# Side-chain changes at a nanobody's interface with an RpiR-type HTH protein

## The starting design

The starting design is a 115-residue nanobody (VHH) modelled against a helical face of an HTH rpiR-type domain-containing protein from Lentibacillus sp. CBA3610.

Target sequence: MDVVNHFNDNTINLTVLMEQYKNTFTKSEQKLYNYITNNFEQIVYQSLTEIAIDCQVGEATVLRFCRKLGYKGYQEFKLALARELLVREKKRQ

Starting nanobody: QVQLQESGGGLVQPGGSLRLSCAASGSVSSIYVSGWYRQPPGKQREWVATILKEGSTDYADSVKGRFAISRDNAKNTVYLQMNDLKPEDTAVYYCNALWSGRYSWGQGTQVTVSS

Predicted structure:
Amino acid sequence: MDVVNHFNDNTINLTVLMEQYKNTFTKSEQKLYNYITNNFEQIVYQSLTEIAIDCQVGEATVLRFCRKLGYKGYQEFKLALARELLVREKKRQ
Amino acid sequence: QVQLQESGGGLVQPGGSLRLSCAASGSVSSIYVSGWYRQPPGKQREWVATILKEGSTDYADSVKGRFAISRDNAKNTVYLQMNDLKPEDTAVYYCNALWSGRYSWGQGTQVTVSS
């Protein structure tokens, strides 16, 4: 059985998207990017305020980061991240 | 260990409605993120909907406006209300969930929409 096709919509690739934009990040956005990549699973538990505090950036920076990636705001970003997280756990075999 | 169990599937006529439930058992206090997926006959499993703990939702384009995902945190249960069902909604429906680093899938419930 070929396991690569278990999910019809298996590529909301937030990680790949962030890599594509990596060269455009300001210093503050880079802090957020590094935090997210090191704490990927944690983000689904955090409010906008909580992630801003933990990354030592402003809430406006978090929102700009999300919008730079094409999301309306942090909630839409979290939904995309959460969807990828759920699919990735299934596929890590 | 936390287990997920889907229920509420069945046979329904086009235009009808069903409500699926995904009940979690075990020692976790609440679901942080959950999703519904479906596998139509002869096709790959596909994403249907996602819900976060704070209530934010997103849906596949094919079900927007017809399906609604919701949750009851006190019961660790996630629901999928399916309205205006169409034959192409026929599938085995699966839920999954993540809480406190724990992750699992349910075993599925059959939904058949037949004229």

Numbering runs sequentially along each chain and follows no antibody scheme. All structures and all gains or losses in binding are computed predictions, unconfirmed by measurement.

The nanobody lies along the target helix spanning Q75 to K90. CDR2 covers target Q75, K78 and L79, while CDR3 covers target L85, L86 and E89. Nearby, target Y45 packs against binder Y32 and hydrogen-bonds to the backbone of binder S100 and G101. The framework also takes part, with binder Y37, R45 and W105 resting on target F7.

Each trial modifies the working design, the best so far, and a variant replaces it only by ranking better.

## CDR2 and CDR3 along the target helix

Trial 1, L52F+Y103R, ranks far worse than the starting design. Binder L52 in CDR2 packs against target K78 and L79. Y103 in CDR3 lies on target L86 and E89 and hydrogen-bonds to the L86 backbone. The variant has no reliable pose, so it is unclear whether the bulkier 52 or the charged 103 is responsible.

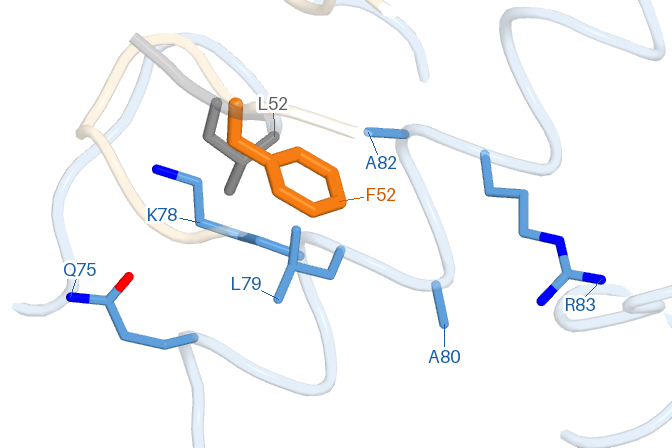
L52F near target K78, L79 and A82, with the variant laid onto the earlier pose, the old side chain gray, the new one orange and target residues blue. In every panel, a dashed line is a polar contact in that particular model; the discussion ignores those that don't recur across predictions.

Trial 2, D58L+A97F, scores below the working design. Binder D58 in CDR2 rests on target L79, and A97 in CDR3 only grazes target L86. Adding hydrophobic groups beside leucines is chemically plausible, but the model cannot place this variant with confidence.

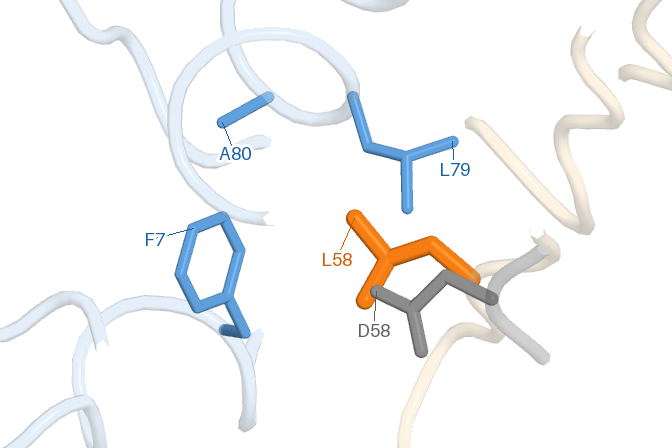
D58L with target F7, L79 and A80.

In trial 3, L98F+Y103D is less likely to bind, by the model. Binder L98 in CDR3 packs on target L85. Aspartate at 103 removes a ring from target L86 and could bring like charge near target E89, although the uncertain pose leaves this an inference.

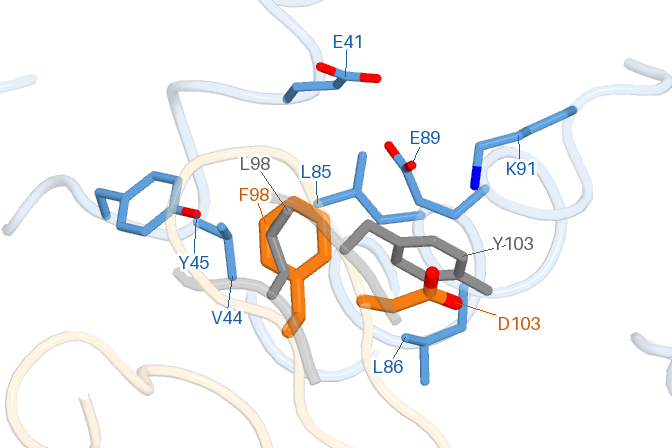
L98F+Y103D with target Y45, L85, L86 and E89.

With L52F+N96W in trial 4, predicted binding is much weaker. Both changes enlarge side chains already touching the helix, binder L52 at target K78 and L79, and N96 in CDR3 at target L86. No dependable pose emerges to separate their effects.

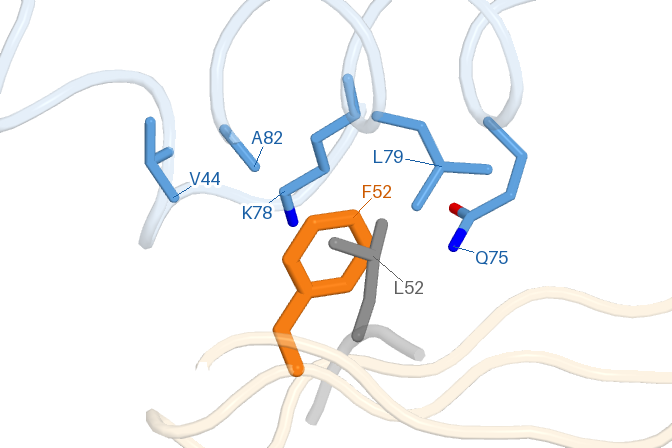
L52F with target K78, L79 and A82.

## CDR1 and the approach to target L86

Trial 5, S34R+N96Y, is far inferior by the score. Binder S34 in CDR1 just reaches target L86, against which N96 packs. Two larger side chains aimed at the same leucine may crowd each other, but the placement is too uncertain to tell.

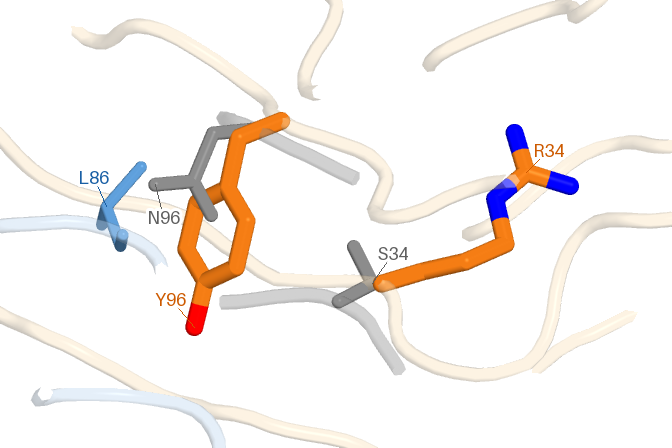
S34R+N96Y beside target L86.

Trial 6, Y32G+S34R, ranks worse. Glycine removes the CDR1 ring that packs on target Y45, while arginine again puts a long, charged group near the nonpolar target L86. Either could be costly, and the model settles on no pose.

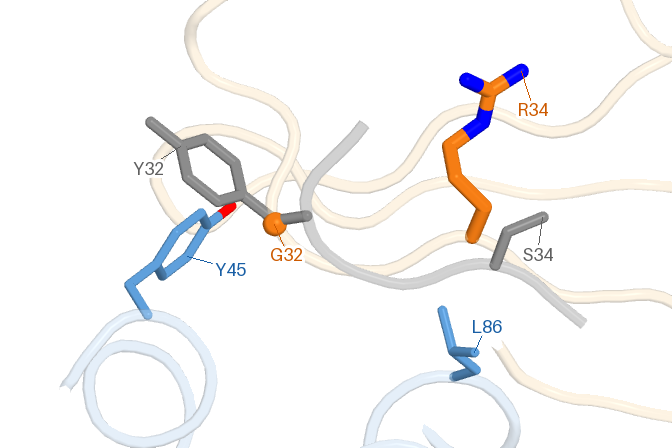
Y32G+S34R with target Y45 and L86.

In trial 7, S34N+K53R scores below the working design. Asparagine is a modest enlargement near target L86, and binder K53 in CDR2 has no steady contact to lose. The variant's pose is unreliable, and the original contacts offer little explanation.

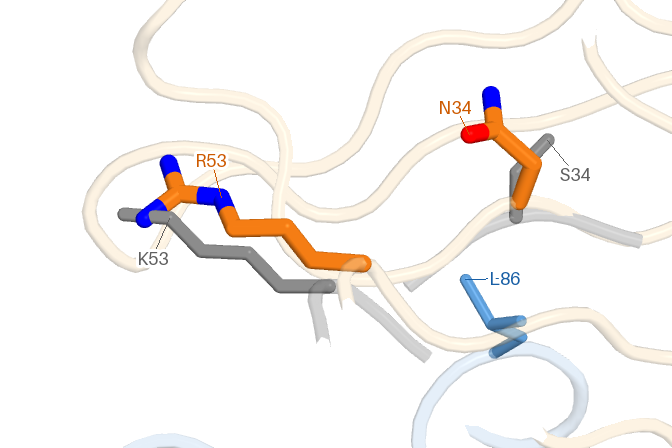
S34N+K53R with target L86.

## The ends of the helix and target Y45

Trial 8, S56P+Y103P, ranks better and becomes the working design. In CDR2, binder S56 hydrogen-bonds to target Q75 and packs on L79, whereas P56 packs on both without that bond. P103 still touches target L86 but gives up the tyrosine's hydrogen bond and its contact with target E89. Proline may help by stiffening the loops, though neither change is tested alone.

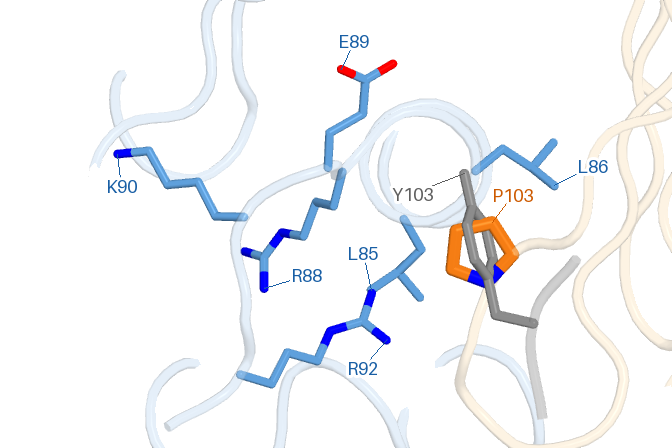
Y103P with target L85, L86 and E89.

Trial 9, N96W+G101N, is inferior by the score. In the working design, binder N96 packs on target L86 and hydrogen-bonds to its backbone, while the G101 backbone bonds to target Y45. Both replacements add bulk to CDR3, and without a trustworthy pose their contacts are unknown.

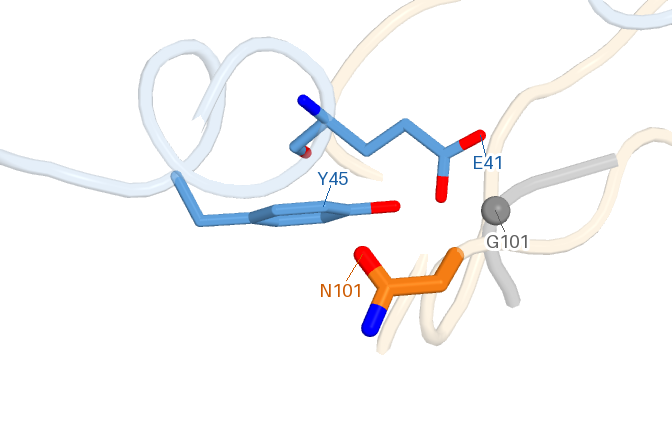
G101N with target E41 and Y45.

In trial 10, G101N+P103W is more likely to bind, by the model, and is carried forward. Binder N101 keeps the backbone hydrogen bond to target Y45 and adds side-chain bonding and packing there. Where proline reaches only target L86, W103 spreads across L85, L86 and E89, a surface that seems suited to a broad ring.

The pose also shifts. Binder Y37 and W105 gain packing on target L86, while V33 leaves it, N96 loses its hydrogen bond there, and Y37 leaves target V87. G101N also appears in trial 9, so its effect evidently depends on the accompanying changes.

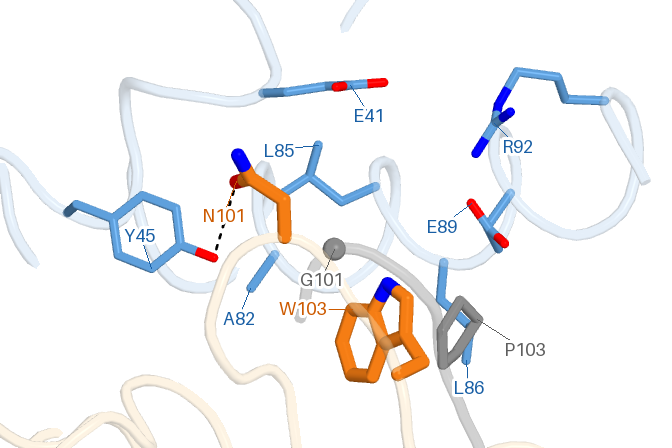
G101N+P103W with target Y45, L85, L86 and E89.

## Target L86 and the surrounding loops

Trial 11, N96W+W99R, scores above the working design and replaces it. Binder N96 now only brushes target L86, whereas W96 packs against it. Position 99 in CDR3 remains marginal to target Y45 with either side chain. Binder Y37 moves from target L86 to pack and hydrogen-bond with K90, and V33 gains target V44. Unlike in trials 4 and 9, W96 is accommodated, perhaps because the shifted pose leaves room, although R99 may also contribute.

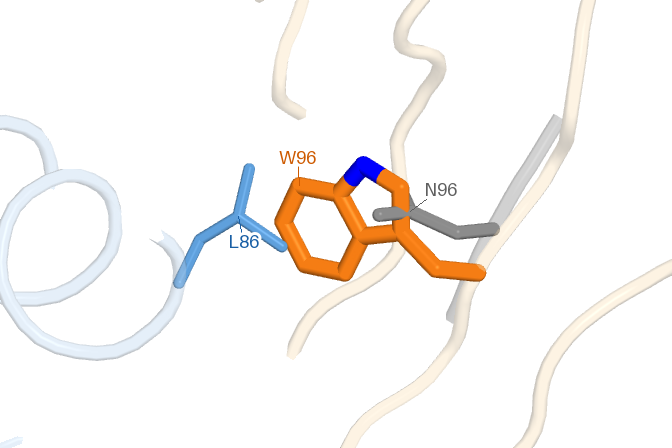
N96W beside target L86.

Trial 12, Y32W+L52I, ranks far worse. Binder W32 packs on target Y45 as the tyrosine does, and I52 keeps target L79 while adding K78. These contacts do not explain the drop, which shows that conservative changes can preserve packing and still fare poorly.

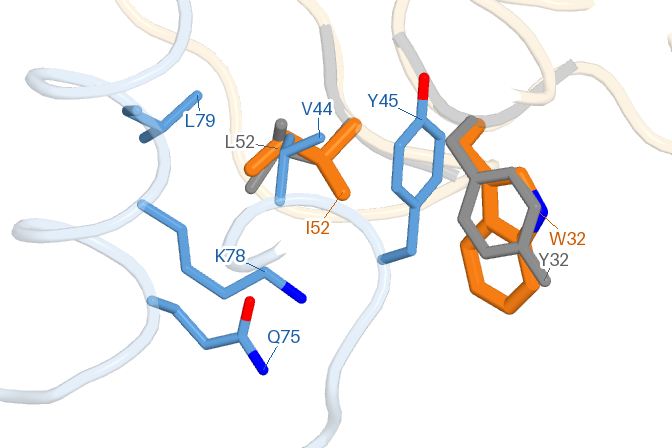
Y32W+L52I with target Y45, K78 and L79.

With L52F+W103G in trial 13, predicted binding is much weaker. Glycine removes the ring covering target L85, L86 and E89, phenylalanine replaces the leucine on target L79, and the pose becomes uncertain. Every variant altered at binder 52 ranks far worse, suggesting a need for leucine's shape, though each carries a second change.

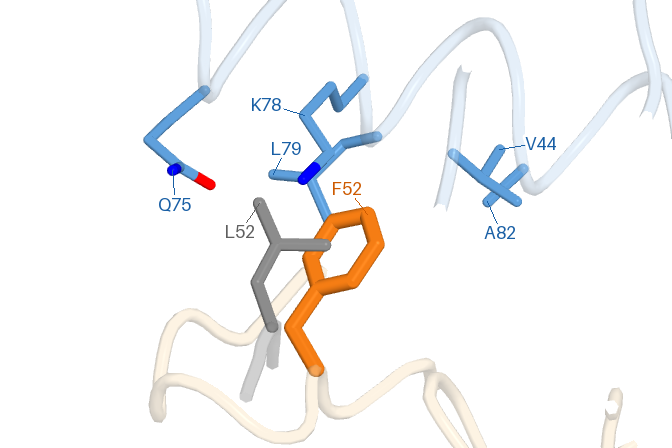
L52F with target Q75, K78, L79 and A82.

## The edges of CDR2 and the core of CDR3

Trial 14, T57H+N101T, is less likely to bind, by the model. Binder 57 in CDR2 skims target L79 before and after. T101 only grazes target E41 and Y45, losing the asparagine's backbone and side-chain hydrogen bonds to Y45, a plausible cause of the decline. Binder L98 gains packing on target Y45, but P56 loses target L79.

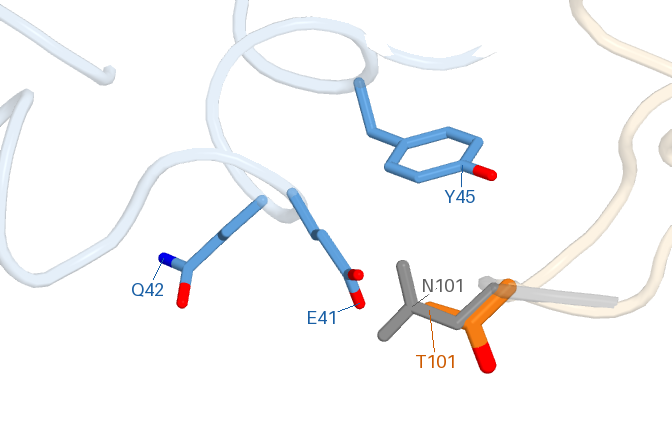
N101T with target E41, Q42 and Y45.

In trial 15, T57P+W96Y scores below the working design. Binder P57 stays peripheral to target L79, and Y96 still packs on target L86. The losses lie elsewhere: binder E54 trades its salt bridge with target K78 for a backbone hydrogen bond to Q75, P56 leaves target L79, and Q44 leaves target H6. Both replacements of T57 coincide with lost P56 packing, so this position may help shape CDR2.

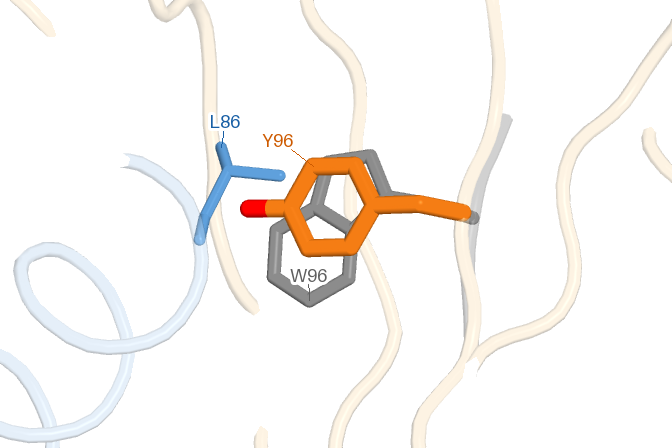
W96Y beside target L86.

Trial 16, D58I+L98I, is far inferior by the score. Binder D58 packs on target L79, while L98 now lightly touches target V44, Y45 and L85. Isoleucine branches close to the backbone and might disturb either loop, but there is no reliable pose to check. As in trial 2, a variant with a hydrophobic 58 brings no benefit.

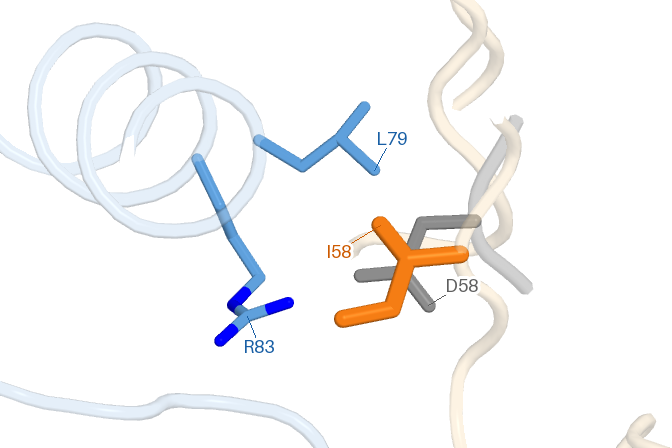
D58I with target L79 and R83.

Trial 17, P56S+W96N, ranks worse. Both positions revert to their starting residues, and packing fades to glancing contact, for S56 at target Q75 and L79 and for N96 at target L86. Binder Y37 returns from target K90 to L86, and Q44 loses target H6, although N101 gains packing on target Y45. The result supports P56 and W96 as a pair without separating them.

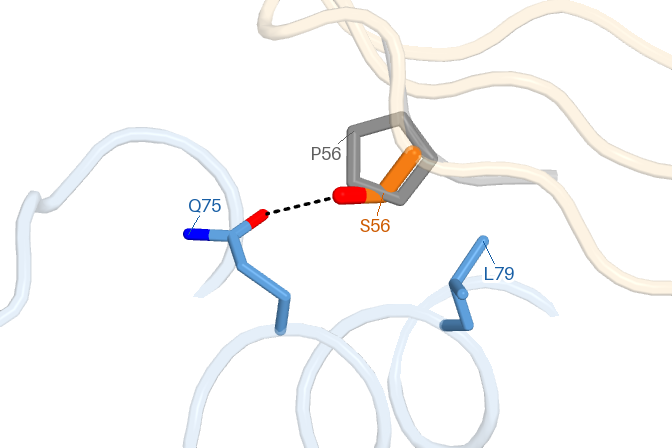
P56S with target Q75 and L79.

## The interface as a whole

The best design is that of trial 11, carrying S56P+N96W+W99R+G101N+Y103W relative to the start. It ranks far better than the starting design, and its predicted interface is confident.

Final nanobody: QVQLQESGGGLVQPGGSLRLSCAASGSVSSIYVSGWYRQPPGKQREWVATILKEGPTDYADSVKGRFAISRDNAKNTVYLQMNDLKPEDTAVYYCWALRSNRWSWGQGTQVTVSS

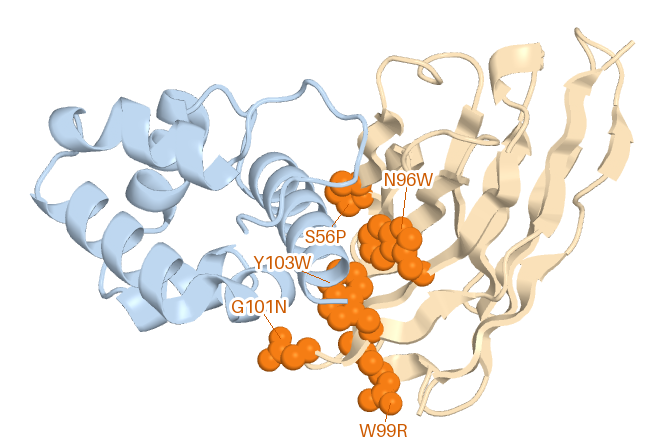
The final complex, with the target pale blue, the binder pale orange and side chains that differ from the start as orange spheres.

The predictions favor broad aromatic cover around target L86, supplied by binder W96 and W103 with framework W47 and W105. At target Y45, they favor packing from binder Y32 and hydrogen bonds from the S100 backbone and N101. Around target Q75, K78 and L79, they favor compact packing from binder L52 and P56, with D58 retained and an acidic E54 paired with target K78. The framework completes the interface, with aromatic Y37 and W47 on target F7, Y37 bonding to target K90, and the R45 backbone bonding to that of target N8.

Because all changes come in pairs, the cautions are provisional. The predictions disfavor replacing binder Y32, L52, T57 or L98, enlarging S34, making D58 hydrophobic, and placing glycine or a charged residue at 103. Tryptophan at 96 is favored only in the shifted pose, alongside R99, N101 and W103.